Biochemist: A tryptophan in a loop, beside leucine-rich strands, is the most distinctive residue of this site on a Stenotrophomonas 2OG-Fe dioxygenase family protein.

The target sequence is: MAIPAAASDALPASDAPPTLPAQHCLGHPLPPARQRGPWPQLFKLDQLGLSSRLLDTLAAHSDALCWDTYDVAQRRRRLIKRHHGILQAPVRTLLDRWDGSEQDPAWLLLLDALPSMLRAAVLRVAPHRRRALRKYGLDRVAPACWNVQPLDDPHFEQPASGDRAPRRTFALLPTALACDADLLRLLAGIAETVHERCGATRLAISLHQMLTLARPHCMAEPAPEGVHQDGADYIVSALVIRRHNIGGGNSRVYHGRGGRLLLSHTLAEGQGLFQPDAGSPLWHEVTAIHADNDAGGERMILGLDIHVLPAGAA

The starting minibinder is: MDDDDDDDDDEEEFLEYAQDIAENYAKHPDGKGDKDKIEIIRLYYPDDDDEEKVFIIIFQGNNVKIER

How is each step judged?

Structural biologist: Against the template, meaning the best design so far. Structures and outcomes alike come from computed predictions of the interface, and no affinity is measured. The starting design has no reliable placement on the target.

Biochemist: What does Y17R do, in the binder's first helix?

Structural biologist: Computed binding goes down. Neither version docks convincingly, so contacts cannot explain the drop, and the starting design remains the template.

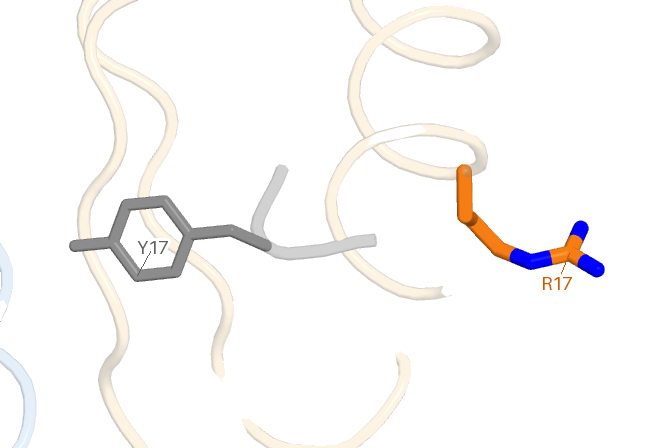
Y17R, with the old binder overlaid on the new pose, the old side chain gray and the new one orange; target residues, blue in close-ups, are too distant to appear here. Throughout, dashed lines are the polar contacts of just the one model drawn; the text counts only contacts that most of the models share.

Biochemist: And Y25F, further along that helix?

Structural biologist: Computed binding goes up sharply. A definite pose appears, with F25 nestled against the target's L42, F43, K44, H265 and Q271, and a backbone hydrogen bond to K44. Only a hydroxyl is removed, which suggests that this spot suits an aromatic ring but has no room or partner for a polar tip. Y25F enters the template.

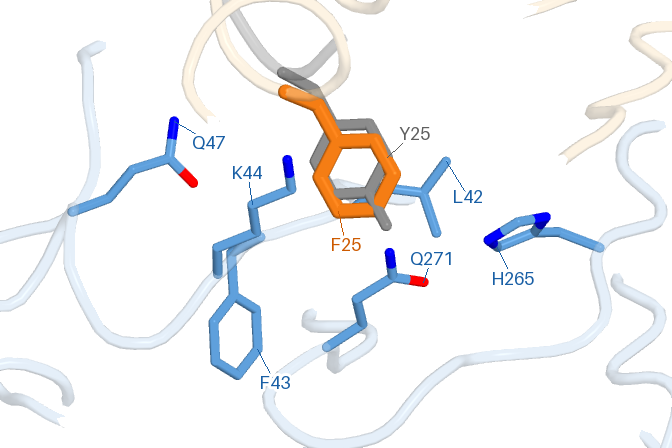
Y25F, with target residues L42, F43, K44, Q47, H265 and Q271.

Biochemist: What about L43A, in the binder's first strand?

Structural biologist: It sends computed binding down a long way. L43 rests against the target's L262, and with alanine the pose becomes uncertain. A lone methyl group probably leaves too little hydrophobic bulk there.

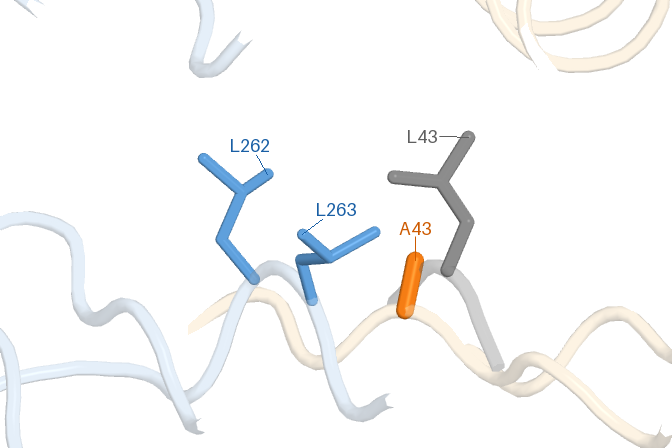
L43A, overlaid on the earlier pose, with target residues L262 and L263.

Biochemist: How does D20L/D30Q fare, in the binder's helix and the following loop?

Structural biologist: Computed binding goes down steeply, and the docking is no longer reliable. In the template, D20 forms a salt bridge with the target's R34, while D30 has no consistent partner. Losing that charge pair is the likelier cause, but neither replacement is tested alone.

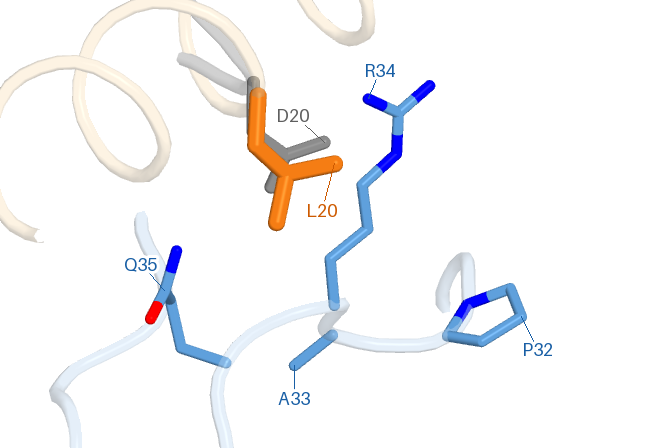
D20L, with target residues P32, A33, R34 and Q35.

Biochemist: Back on the helix, what happens with Y17I?

Structural biologist: Computed binding goes down by a wide margin. Y17 lies against the target's Q35, W39 and P40 and hydrogen-bonds to the P40 backbone. Isoleucine still meets Q35 and W39, but loses P40, and the binder shifts. Hydrophobicity apparently cannot substitute for tyrosine's reach and hydroxyl.

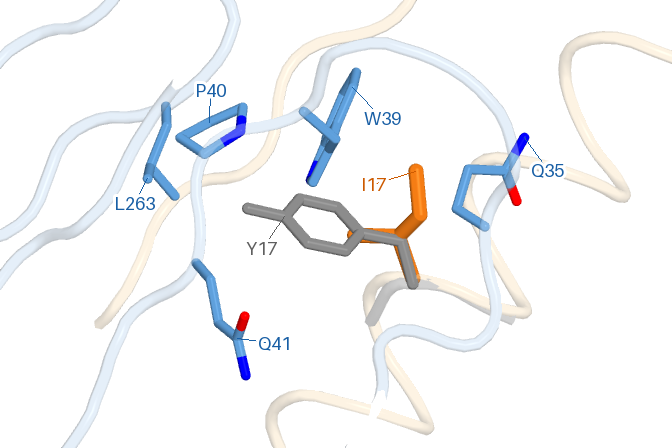
Y17I, with target residues Q35, W39, P40, Q41 and L263.

Biochemist: And I21A, one helical turn along?

Structural biologist: Down goes computed binding, and heavily. I21 sits against the target's L42, which the binder's F25 also touches, and the alanine variant finds no dependable pose. Trimming the side chain plausibly opens a gap in that hydrophobic cluster.

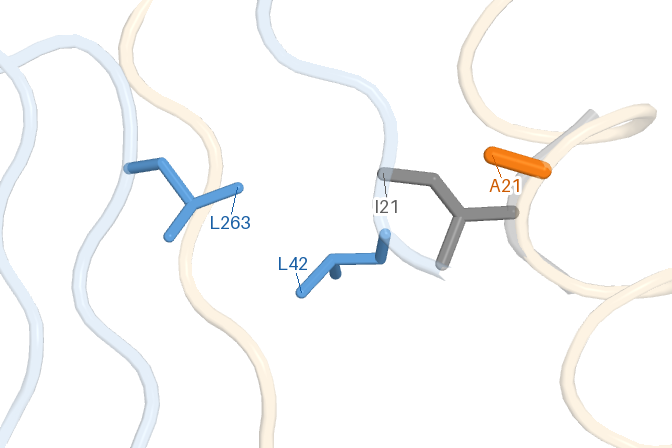
I21A, with target residues L42 and L263.

Biochemist: What does L43M do to the binder's strand?

Structural biologist: Computed binding goes far down. Leucine's contact with the target's L262 gives way to an uncertain placement. Methionine is hydrophobic and of similar size, so shape may matter too: like alanine, it lacks a branch.

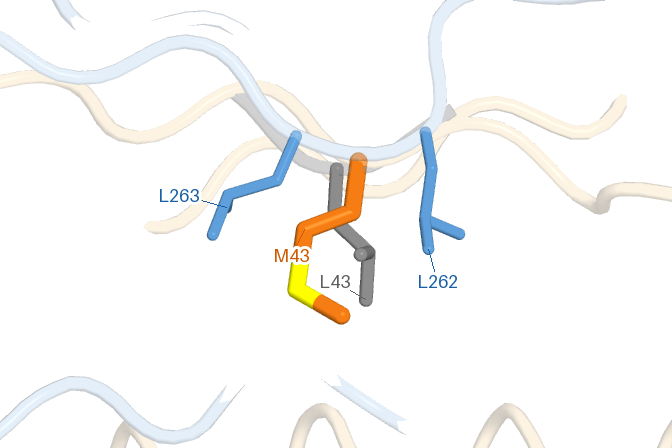
L43M, with target residues L262 and L263.

Biochemist: How about K37D, in the binder's loop?

Structural biologist: That takes computed binding down sharply, leaving no trustworthy pose. K37 only grazes the target's A268, so its contacts don't explain the loss. Reversing a positive charge on an already acidic binder might cause repulsion from the target's neighboring E269, but that is conjecture.

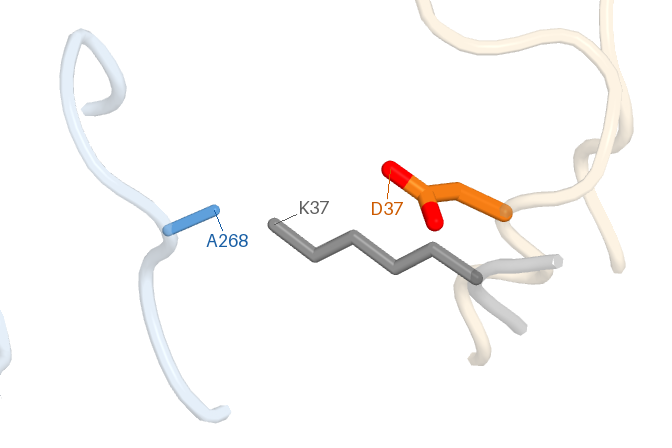
K37D, with target residue A268.

Biochemist: What comes of R42H/P46T, in the binder's strand and the loop beyond?

Structural biologist: Computed binding goes down. H42 keeps the backbone-to-backbone hydrogen bond that R42 makes with the target's S264, and T46 leans on the target's R260, which P46 only brushes. Nothing there accounts for the decline. Arginine's charge or proline's rigidity could matter, and this step cannot separate them.

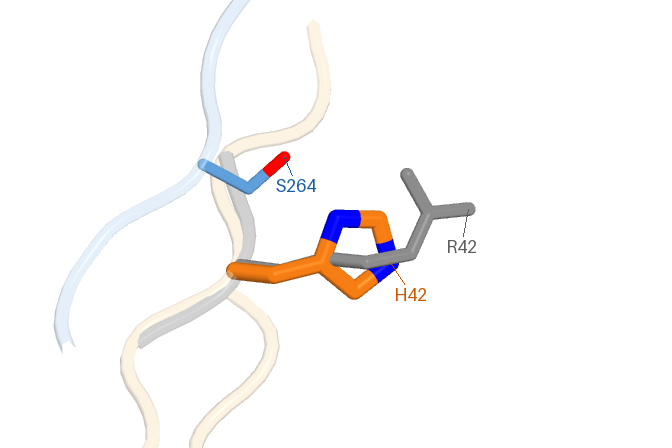
R42H, with target residue S264.

Biochemist: And Y17H in the helix?

Structural biologist: With histidine, computed binding goes down greatly. Tyrosine's contacts with the target's Q35, W39 and P40 are replaced by no clear pose. Histidine is aromatic and can hydrogen-bond, but it is shorter and more polar, so it probably cannot both cover W39 and reach the P40 backbone.

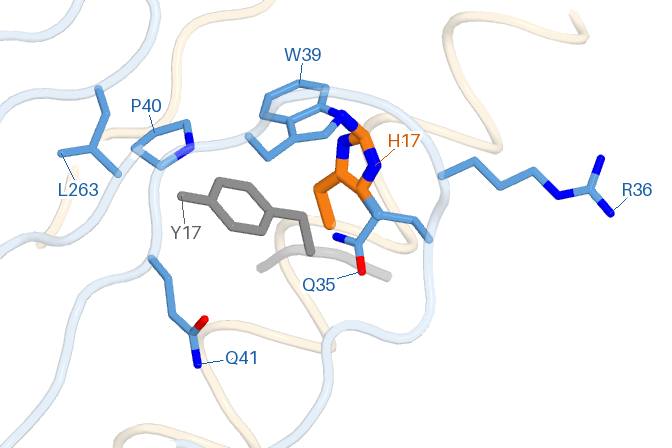
Y17H, with target residues Q35, R36, W39, P40, Q41 and L263.

Biochemist: What about F14I/D30E, in the binder's helix and loop?

Structural biologist: Computed binding holds about level. F14 touches the target's W39 and L262, whereas I14 retains only W39. E30 meets the target's D46, including through a backbone hydrogen bond, where D30 has no lasting contact. Elsewhere, binder Y17 gains target L263 and binder H28 gains target Q47, while binder F25 loses target H265. Gains and losses may cancel. The template still carries only Y25F.

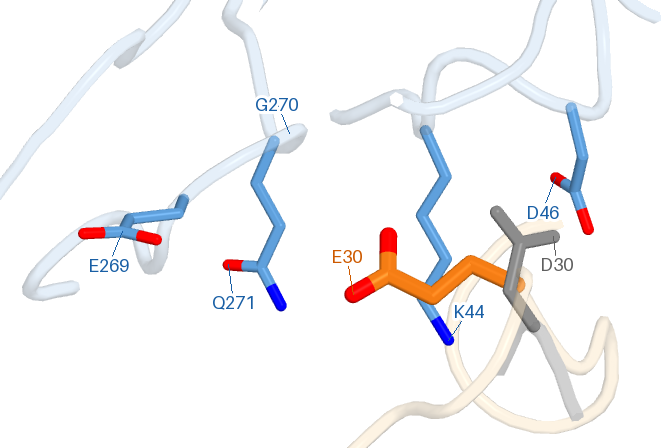
D30E, with target residues K44, D46, E269, G270 and Q271.

Biochemist: How does E13I/E23T turn out, with both replacements in the helix?

Structural biologist: The pair brings computed binding down. E13 makes a salt bridge with the target's R36 and lies against its W39; isoleucine loses the bridge and scarcely reaches the tryptophan. Binder position 23 has no regular partner either way, and binder F25 loses target H265. The missing bridge is a reasonable suspect, though E23T may contribute.

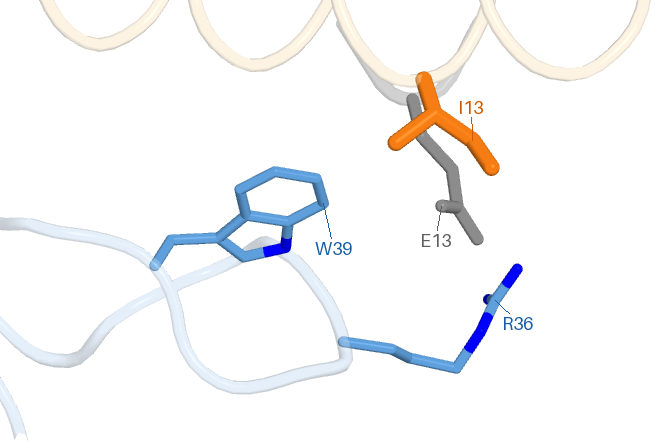
E13I, with target residues R36 and W39.

Biochemist: And K32R, in the loop after the helix?

Structural biologist: Computed binding goes up. Lysine makes no persistent contact, but R32 settles against the target's S52 and L55 and forms salt bridges with its D56 and E269. Arginine's longer reach and broad guanidinium group probably let it span those acids. Binder H28 also gains a backbone hydrogen bond to target K44 and contact with target Q47, while target H265 exchanges binder F25 for F59. K32R joins the template.

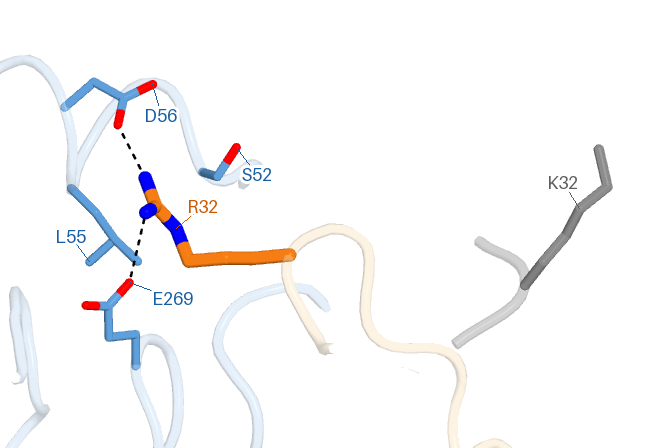
K32R, with the old binder overlaid on the new pose, and target residues S52, L55, D56 and E269.

Biochemist: What does G31Y/L43V do, in the binder's loop and strand?

Structural biologist: Together they move computed binding up. Y31 lies against the target's D46, where glycine offers no stable contact. L43 rests on the target's L263 in this template, while V43 only skims L262 and L263. Binder F25 regains target H265, and binder Y17 loses target Q35. The new ring may add useful surface, and branched valine may preserve what alanine and methionine cannot, but neither replacement can be credited alone. Both are carried forward.

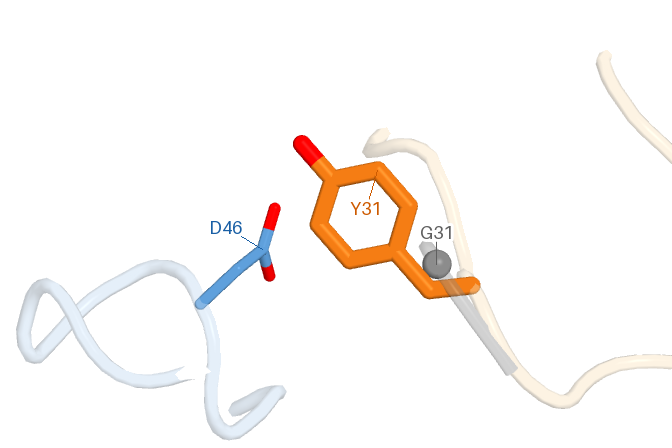
G31Y, with target residue D46.

Biochemist: And I41T, in the same strand?

Structural biologist: Computed binding goes down severely. I41 fits against the target's L42 and H265, and with threonine the binder has no settled placement. Threonine keeps the branch but is smaller and polar, which likely disrupts the hydrophobic cluster around target L42.

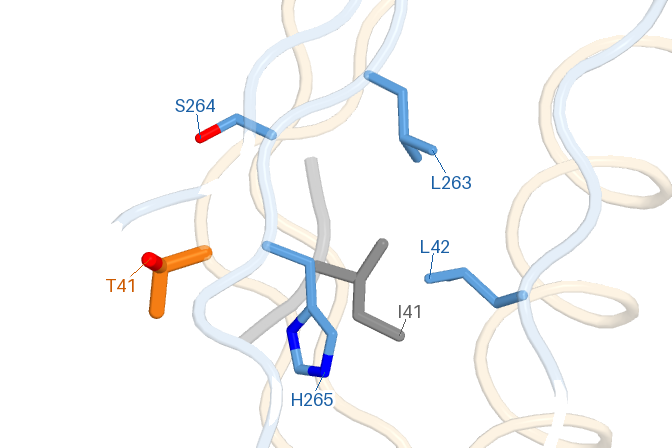
I41T, overlaid on the earlier pose, with target residues L42, L263, S264 and H265.

Biochemist: Which design is best overall?

Structural biologist: Y25F/G31Y/K32R/L43V, with a confidently predicted interface and computed binding far above the start.

Its sequence is: MDDDDDDDDDEEEFLEYAQDIAENFAKHPDYRGDKDKIEIIRVYYPDDDDEEKVFIIIFQGNNVKIER

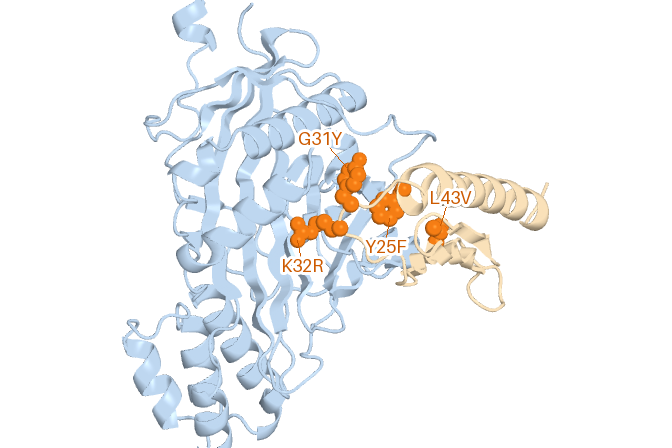
The whole final complex, with the target pale blue, the binder pale orange and the side chains of Y25F/G31Y/K32R/L43V as orange spheres.

Biochemist: So what does this target want from a binder?

Structural biologist: The predictions favor a hydrophobic cluster around the target's L42, built from the binder's I21, F25 and I41, with no hydroxyl on the ring at 25. At binder position 17 they prefer tyrosine, which covers target W39 and hydrogen-bonds to the backbone of target P40. The binder's strand pairs through the backbones of R42 and Y44 with target S264 and L262, and a branched hydrophobic residue seems to suit position 43 between them.

At the rim, they favor arginine at binder position 32, facing target D56 and E269, and tyrosine at 31 together with valine at 43. They also favor keeping the binder's E13 and D20 near the target's arginine-bearing loop, although that evidence comes from paired replacements and their salt bridges are absent from the final model. In the binder, they argue against alanine at 21, threonine at 41, alanine or methionine at 43, aspartate at 37, and giving up the tyrosine at 17.